# Mutating a nanobody against a Haliotis glycine N-acyltransferase-like protein

The target was a glycine N-acyltransferase-like protein from the abalone Haliotis, and the sequence used may be just one domain of it. The binder was a 116-residue nanobody.

Target sequence: MFLIPLRPIPEGFKMTGLKPEQAAVVNSLWKYNDDKHSEIYIQDIIGKLPSCCLYDADGAMVGFALNYHYGAVGMLHVLAEHRGKGYAKVIMSHLASLCLQQCDEVFVLPDEENVASIKLHEDIGFKQVPDSKRVALVVE

Starting nanobody: QVQLQESGGGLVQAGGSLRLSCAASGNISSLELYGWYRQAPGKEREFVAGIVSDTTGYADSVKGRFTISRDNAKNTVYLQMNSLKPEDTAVYYCAAKSPFRRDAYWGQGTQVTVSS

Predicted structure:
């Protein structure tokens, strides 16, 4: 029995999966953006793996997250005008819940100096993996 | 060490076809993105085609004429080039990279010359 405390979607907002045609905008916000080549990668993983995109009441994109090909969740992004309102936790808790329907565990690999990301994932139920070569957090 | 070896270039008349190959070897397990780029004299290197797993993408100038494919058993990526035009004349480079790095490994290139 998985008990991820889903953070409620704000009233009037909608959460769906990303669509392949959104690969260009996702790529433009990705730190590893390599123009067309990286866009093909993003299109591939959106088409094959779970993702979440949050929209406000007017239908405008608020933020998103997705799975990388090797199974970690990531590429969590909240647009600048929407930050500081807990939306990253809403997005990630829902994505983790979707992934746990298909896998026994879900993990994330934040940069070790990214204390905010580590704390965010801990707040929604991820636990740091002890003695790992790099920072890794897991939820079951 | 990663090595990318292109082959299949040459001289061809407009309207003709060529098939380029790129054989990858070495420590390539983390290299998920493969592609073809080209550089004509005096121009910047430009993207031609890319493949990730079975998802492909193309520059607008080659769509419908070029097809990228991959043989995972041979670690080889192909570029089938049909309906070639003189403006396709360039050195064609194979590139391979991890999605999490901006820099790529490059082959030494193969010349494609399309005569009118």

The site centred on a helical stretch of the target carrying Lys36, His37, Ile40, Tyr41, Gln43, Asp44 and Lys48. Beside it lay Asp34 and an aromatic cluster made of Trp30, Tyr32, Tyr68, His69 and Tyr70. Residues are numbered sequentially along each chain, without an antibody numbering scheme.

All structures and binding outcomes here came from computation, and none was measured. Each variant was built on the best design so far, the incumbent, and compared with it.

## CDR1 and CDR2 around the helix

The first variant changed the binder's Gly50 to Trp in CDR2, where the glycine had only grazed the target's His37 and Ile40. With Trp50 in place, predicted binding was far weaker than for the starting design. No reliable bound structure emerged, probably because the large indole ring had no room against the helix.

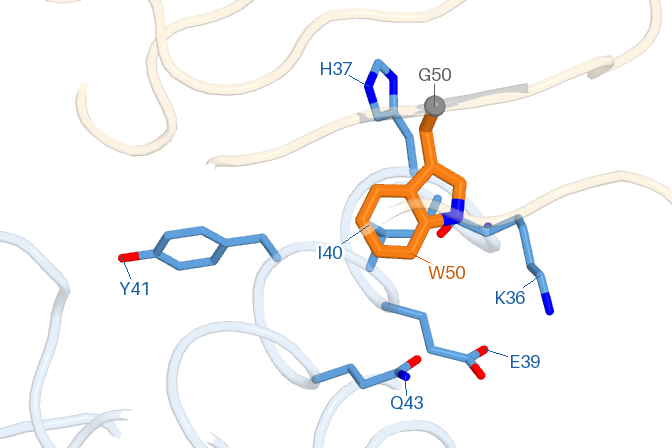
Gly50 to Trp, laid onto the earlier pose near His37 and Ile40, with the old residue gray, the new one orange and target residues blue. Each close-up shows one of several predicted models, with close polar atoms joined by dashes; a bond that most other predictions lack is treated as absent in the text.

In CDR1, Glu32 to Leu replaced a side chain that rested against the target's His69 and hydrogen-bonded to it. The Leu32 form was predicted to grip the target more tightly, and it became the incumbent. Leucine gave up the hydrogen bond but still lay against the ring. It may have offered that contact without the cost of stripping water from a carboxylate.

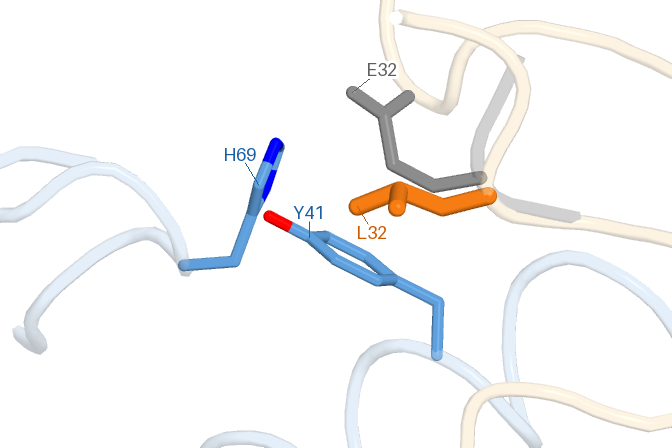
Glu32 to Leu, with the target's Tyr41 and His69.

Three CDR2 mutations came together: Gly50 to Lys, Val52 to Ile and Tyr58 to Gly. Gly50 had sat close to the target's helix, Val52 had pressed against its Ile40, Tyr41 and Asp44, and Tyr58 had brushed its Lys36. This variant was expected to bind much more weakly than the incumbent. It yielded no dependable pose. Crowding at position 50 was a plausible cause, though the mutations could not be separated.

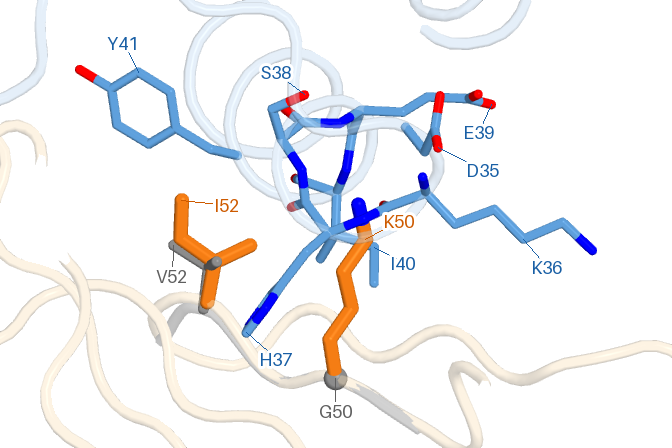
Gly50 to Lys and Val52 to Ile, laid onto the earlier pose beside the target's His37, Ile40 and Tyr41.

## The aromatic cluster and the helix face

Phe100 to Tyr added a hydroxyl to the CDR3 ring that nestled among the target's Trp30, Tyr32, Tyr68, His69 and Tyr70. In the model, this looked like a far worse binder than the incumbent. Its placement on the target was uncertain. Perhaps the hydroxyl found neither space nor a hydrogen-bond partner among the rings.

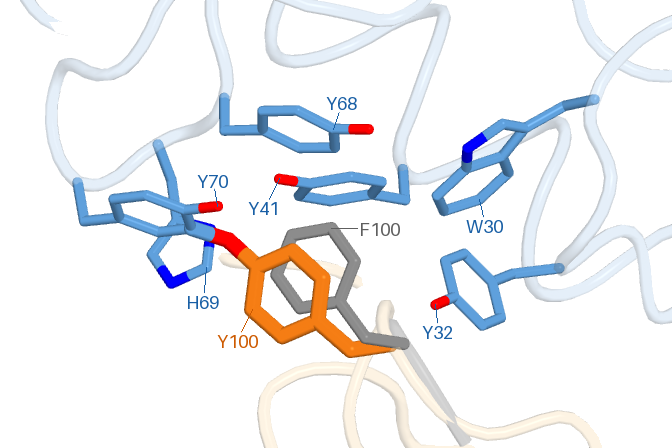
Phe100 to Tyr, with the target's Trp30, Tyr32, Tyr68, His69 and Tyr70.

Gly50 to Asp put a short acidic side chain where glycine had skimmed the target's His37 and Ile40. The prediction was that it probably bound much less strongly. Again no pose could be trusted. Since a modest side chain fared like the larger ones, the gap may have had room for glycine alone, and burying a charge would have added to the cost.

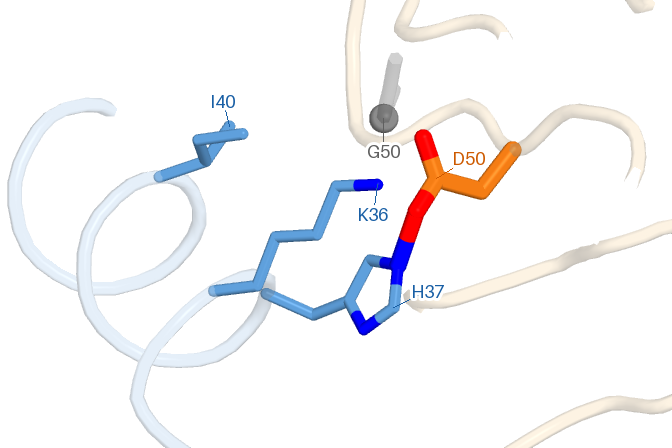
Gly50 to Asp, with the target's Lys36, His37 and Ile40.

Thr55 to Leu altered a CDR2 residue that lay against the target's Ile40, Gln43 and Asp44 and hydrogen-bonded to Asp44. With leucine there, computed binding was far weaker than the incumbent's. The model found no convincing complex. Leucine cannot supply a side-chain hydrogen bond, and it probably pushed nonpolar bulk against the carboxylate.

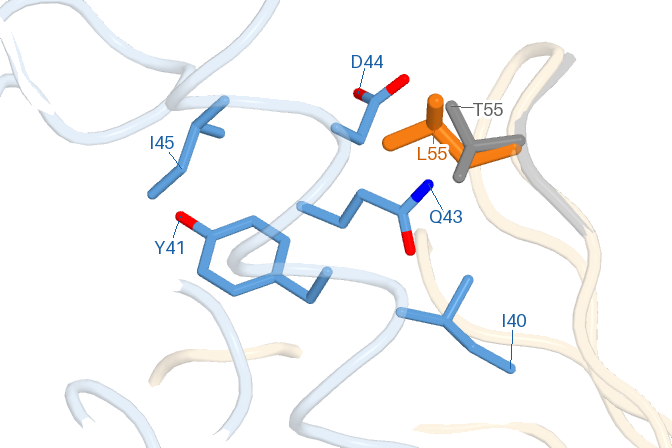
Thr55 to Leu, laid onto the earlier pose near the target's Ile40, Gln43 and Asp44.

## Position 33, facing His37

Leu33 to Val shortened a CDR1 side chain that touched the target's His37 and Tyr41. The Val33 form was predicted to hold the target far less tightly. Valine reached only His37. The binder's Tyr37 and Lys97 also settled against that histidine, but Tyr34 lost its backbone hydrogen bond to it, and Thr55 left the target's Ile40. The shorter, beta-branched residue seemed to have shifted how the nanobody sat.

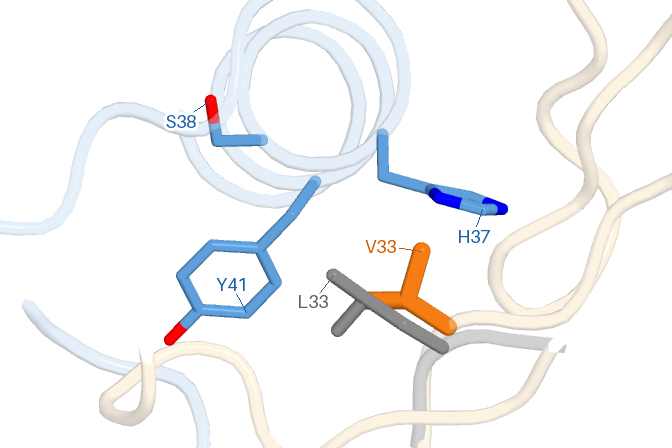
Leu33 to Val, with the target's His37, Ser38 and Tyr41.

Leu33 to Arg placed a long, charged side chain against the same two target rings. The model's expectation was much weaker binding than with the incumbent. No credible pose resulted, suggesting that extra length and charge suited this spot poorly.

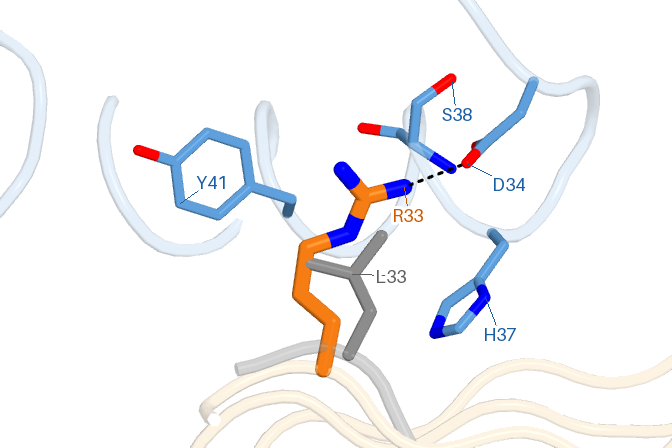
Leu33 to Arg, with the target's Asp34, His37 and Tyr41.

Leu33 to Thr swapped the leucine beside the target's His37 and Tyr41 for a small polar residue. By prediction, this too was a far worse binder. It could not be placed with confidence. Threonine combines valine's shape with a hydroxyl, so the three substitutions together suggested a need for leucine's size and nonpolar surface.

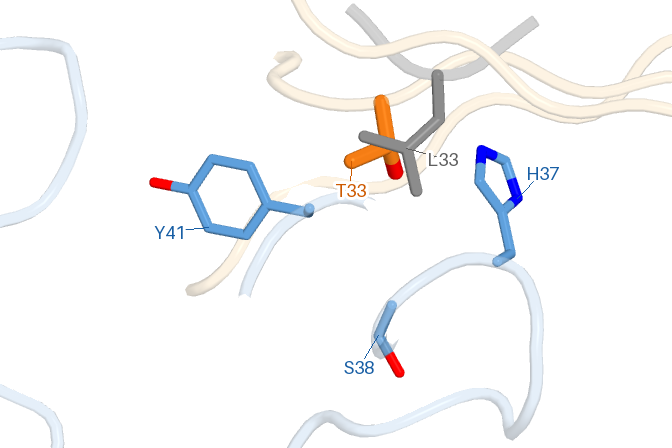
Leu33 to Thr, with the target's His37, Ser38 and Tyr41.

## CDR2 over Ile40 and Tyr41

Gly50 to Trp, next to the target's His37 and Ile40, was then tried on the incumbent carrying Leu32. It was predicted to bind far less strongly. As before, there was no reliable pose, consistent with a lack of space that Leu32 did nothing to relieve.

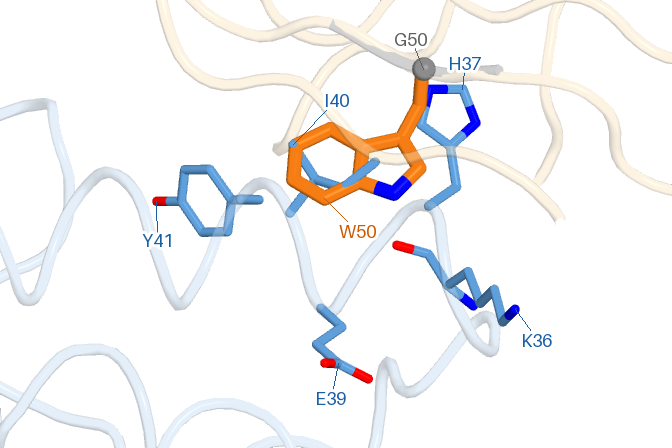
Gly50 to Trp, laid onto the earlier design's pose among the target's Lys36, His37, Ile40 and Tyr41.

Val52 to Tyr enlarged the residue that met the target's Ile40, Tyr41 and Asp44. With Tyr52 in place, predicted binding was stronger, and this variant became the incumbent. The tyrosine lay against Tyr41 and Asp44 but not Ile40, while the binder's Leu33 lost contact with Tyr41. Contacts alone did not explain the gain, though a broad ring may have covered Tyr41 better than valine had.

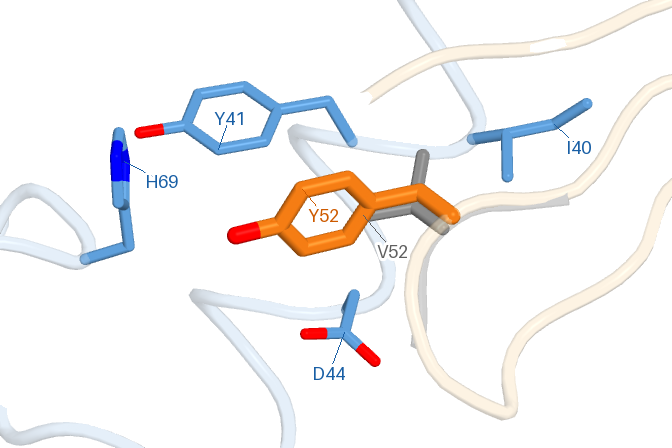
Val52 to Tyr, with the target's Ile40, Tyr41, Asp44 and His69.

## CDR3 and the neighbouring loops

The next variant combined Asp54 to Ser, Phe100 to Gly and Arg101 to Gln. In CDR2, Asp54 had formed a salt bridge with the target's Lys48 while sitting near the like charge of Asp44. In CDR3, Phe100 had filled the aromatic cluster and Arg101 had brushed the target's Tyr32. This form was predicted to grip less tightly than the incumbent.

Ser54 made no salt bridge, Gly100 only grazed Trp30 and Tyr32, and Gln101 had no lasting contact. The binder's Tyr52 and Pro99 gained contact with the target's His69. Emptying the cluster and losing the salt bridge could each have contributed.

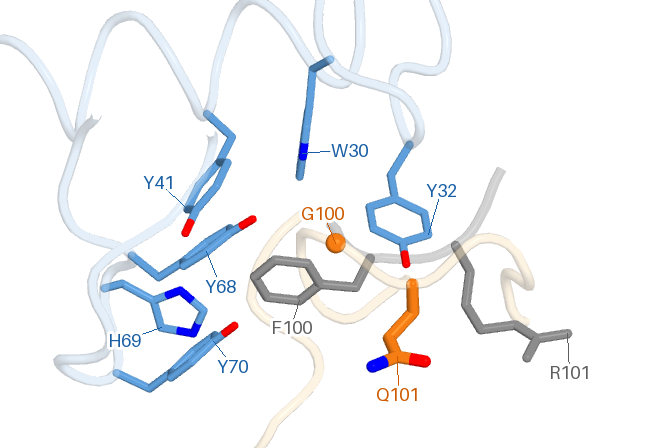
Phe100 to Gly and Arg101 to Gln, with the target's Trp30, Tyr32, Tyr68, His69 and Tyr70.

Gly35 to Gln added a side chain in CDR1 where glycine had lightly touched the target's His37. One would expect this variant, on the modelling, to bind far more weakly than the incumbent. It gave no trustworthy pose, so this glycine may also have been leaving room for the histidine.

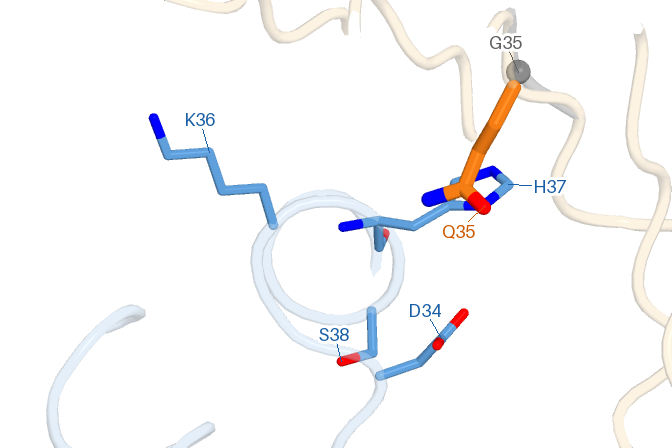
Gly35 to Gln, laid onto the earlier pose near the target's Asp34, Lys36 and His37.

CDR3 then received Phe100 to Ile, Arg101 to Ser and Arg102 to Lys. Phe100 had occupied the aromatic cluster, Arg101 had skimmed the target's Tyr32, and Arg102 had leaned on Tyr32 and hydrogen-bonded to the backbone of Lys31. The computed result looked like a better binder, and it became the incumbent.

Ile100 fitted against Tyr32, Tyr68 and Tyr70, Ser101 stayed marginal, and Lys102 kept the Tyr32 contact without the hydrogen bond. The binder's framework Asp60 gained a salt bridge with the target's Lys36, while Leu32 drew back from His69. A more compact CDR3 may have let the nanobody settle differently, but no single mutation could be credited.

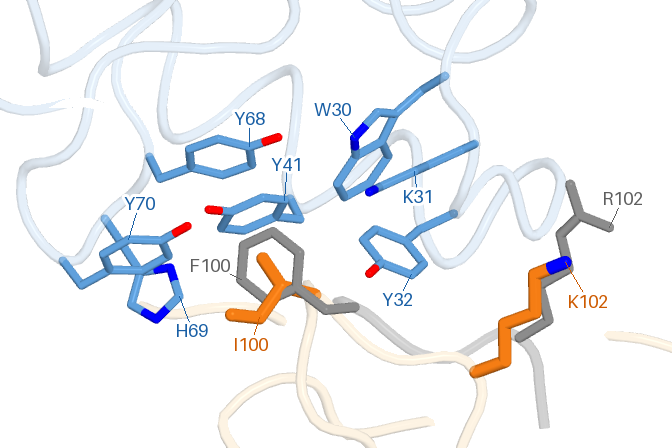
Phe100 to Ile and Arg102 to Lys, with the target's Lys31, Tyr32, Tyr68 and Tyr70.

Lys102 to Phe put a ring where lysine had rested on the target's Tyr32. It was predicted to bind much less strongly. Phe102 touched both Trp30 and Tyr32, and new contacts joined the binder's Leu33 to Tyr41, Lys97 to Asp34 and Ile100 to His69. However, Ile100 left Tyr32 and Tyr68, and the Asp60 salt bridge disappeared. The ring apparently won its place by displacing more useful interactions.

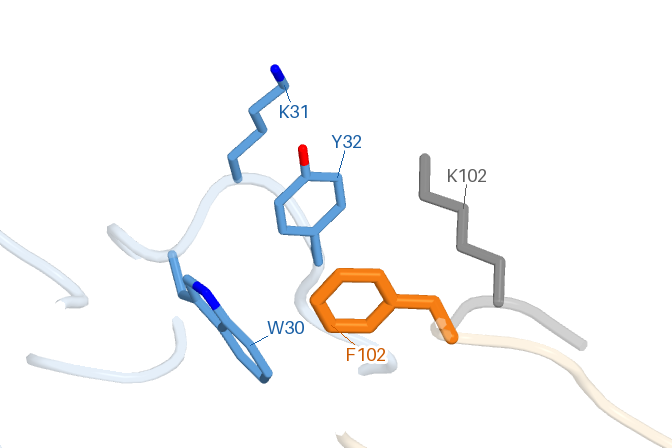
Lys102 to Phe, with the target's Trp30, Lys31 and Tyr32.

## CDR1 with CDR3 and CDR2

Leu33 to Ile, Tyr34 to Phe and Ile100 to Thr were made together. Leu33 had touched the target's His37, Tyr34 had hydrogen-bonded to it through the backbone, and Ile100 had sat among Tyr32, Tyr68 and Tyr70. With these mutations in place, predicted binding was weaker than the incumbent's.

Ile33 contacted His37 and Tyr41 and made a backbone hydrogen bond to His37, which Phe34 now only grazed. Thr100 met Tyr41 and Tyr68, and the Asp60 salt bridge was lost. A polar residue in the aromatic cluster was one possible cause among several.

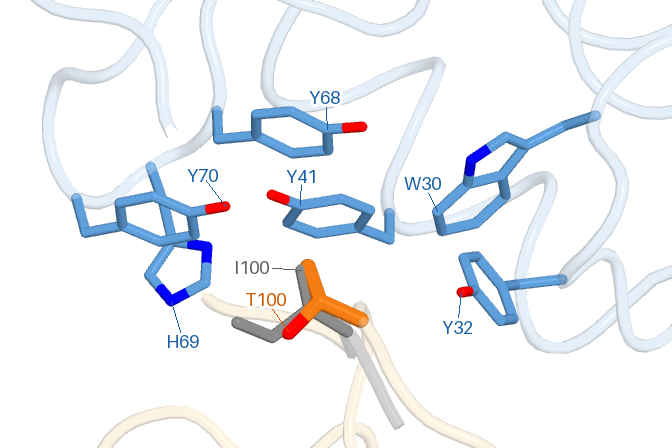
Ile100 to Thr, with the target's Tyr32, Tyr41, Tyr68 and Tyr70.

Another variant carried Leu32 to Asp, Tyr34 to Leu and Ser53 to Tyr. Leu32 had been just within reach of the target's His69, Tyr34 had made its backbone hydrogen bond to His37, and Ser53 had hydrogen-bonded to Lys48. This form was predicted to grip less tightly than the incumbent.

Leu34 preserved the backbone bond, but Asp32 had no stable partner and Tyr53 merely brushed Lys48. Ile100 also slipped off the target's Tyr32. That slip and the missing bond to Lys48 may both have mattered.

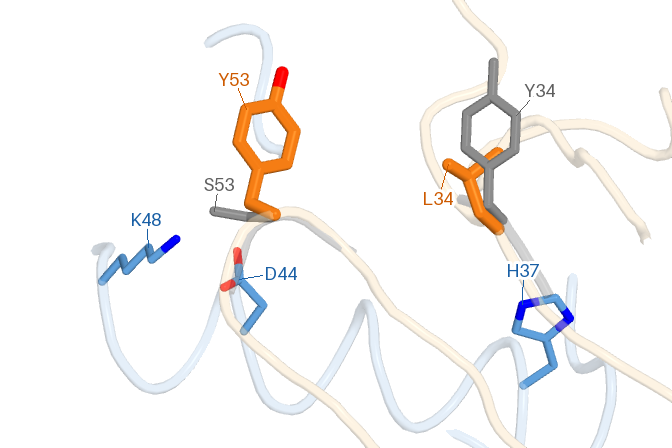
Ser53 to Tyr and Tyr34 to Leu, with the target's His37, Asp44 and Lys48.

## The whole interface

The best design carried Glu32 to Leu, Val52 to Tyr, Phe100 to Ile, Arg101 to Ser and Arg102 to Lys. It was predicted to bind far better than the starting nanobody, with a confidently modelled interface.

Final nanobody: QVQLQESGGGLVQAGGSLRLSCAASGNISSLLLYGWYRQAPGKEREFVAGIYSDTTGYADSVKGRFTISRDNAKNTVYLQMNSLKPEDTAVYYCAAKSPISKDAYWGQGTQVTVSS

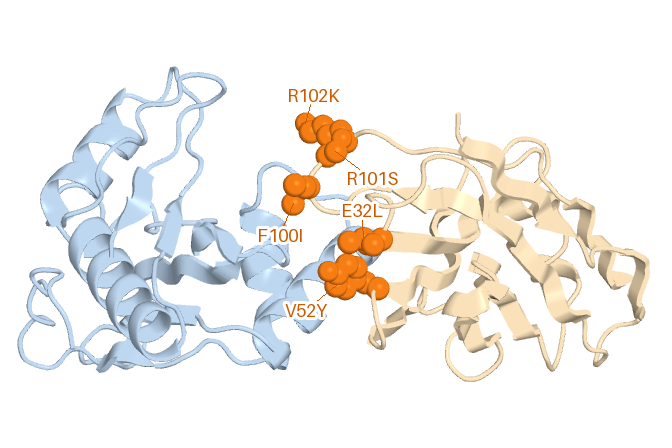
The final complex, with the target pale blue, the binder pale orange and side chains that differ from the start as orange spheres.

Around the target's His37, the predictions favored keeping the binder's Leu33, the backbone hydrogen bond from position 34, and framework Tyr37 and Phe47, with glycine at positions 35 and 50. Along the helix, they favored tyrosine at 52 against Tyr41 and Asp44, and the small hydroxyl side chains of Ser53 and Thr55 for Lys48 and Asp44. The best model also paired the binder's Asp54, Asp60 and Lys97 with the target's Lys48, Lys36 and Asp34, although none of these was tested alone.

At the aromatic cluster, the predictions favored a nonpolar residue at 100, with isoleucine doing best in the company of Ser101 and Lys102. Leucine was preferred to glutamate at 32. They argued against side chains at 35 or 50, shorter or charged residues at 33, leucine at 55, tyrosine at 100 and phenylalanine at 102.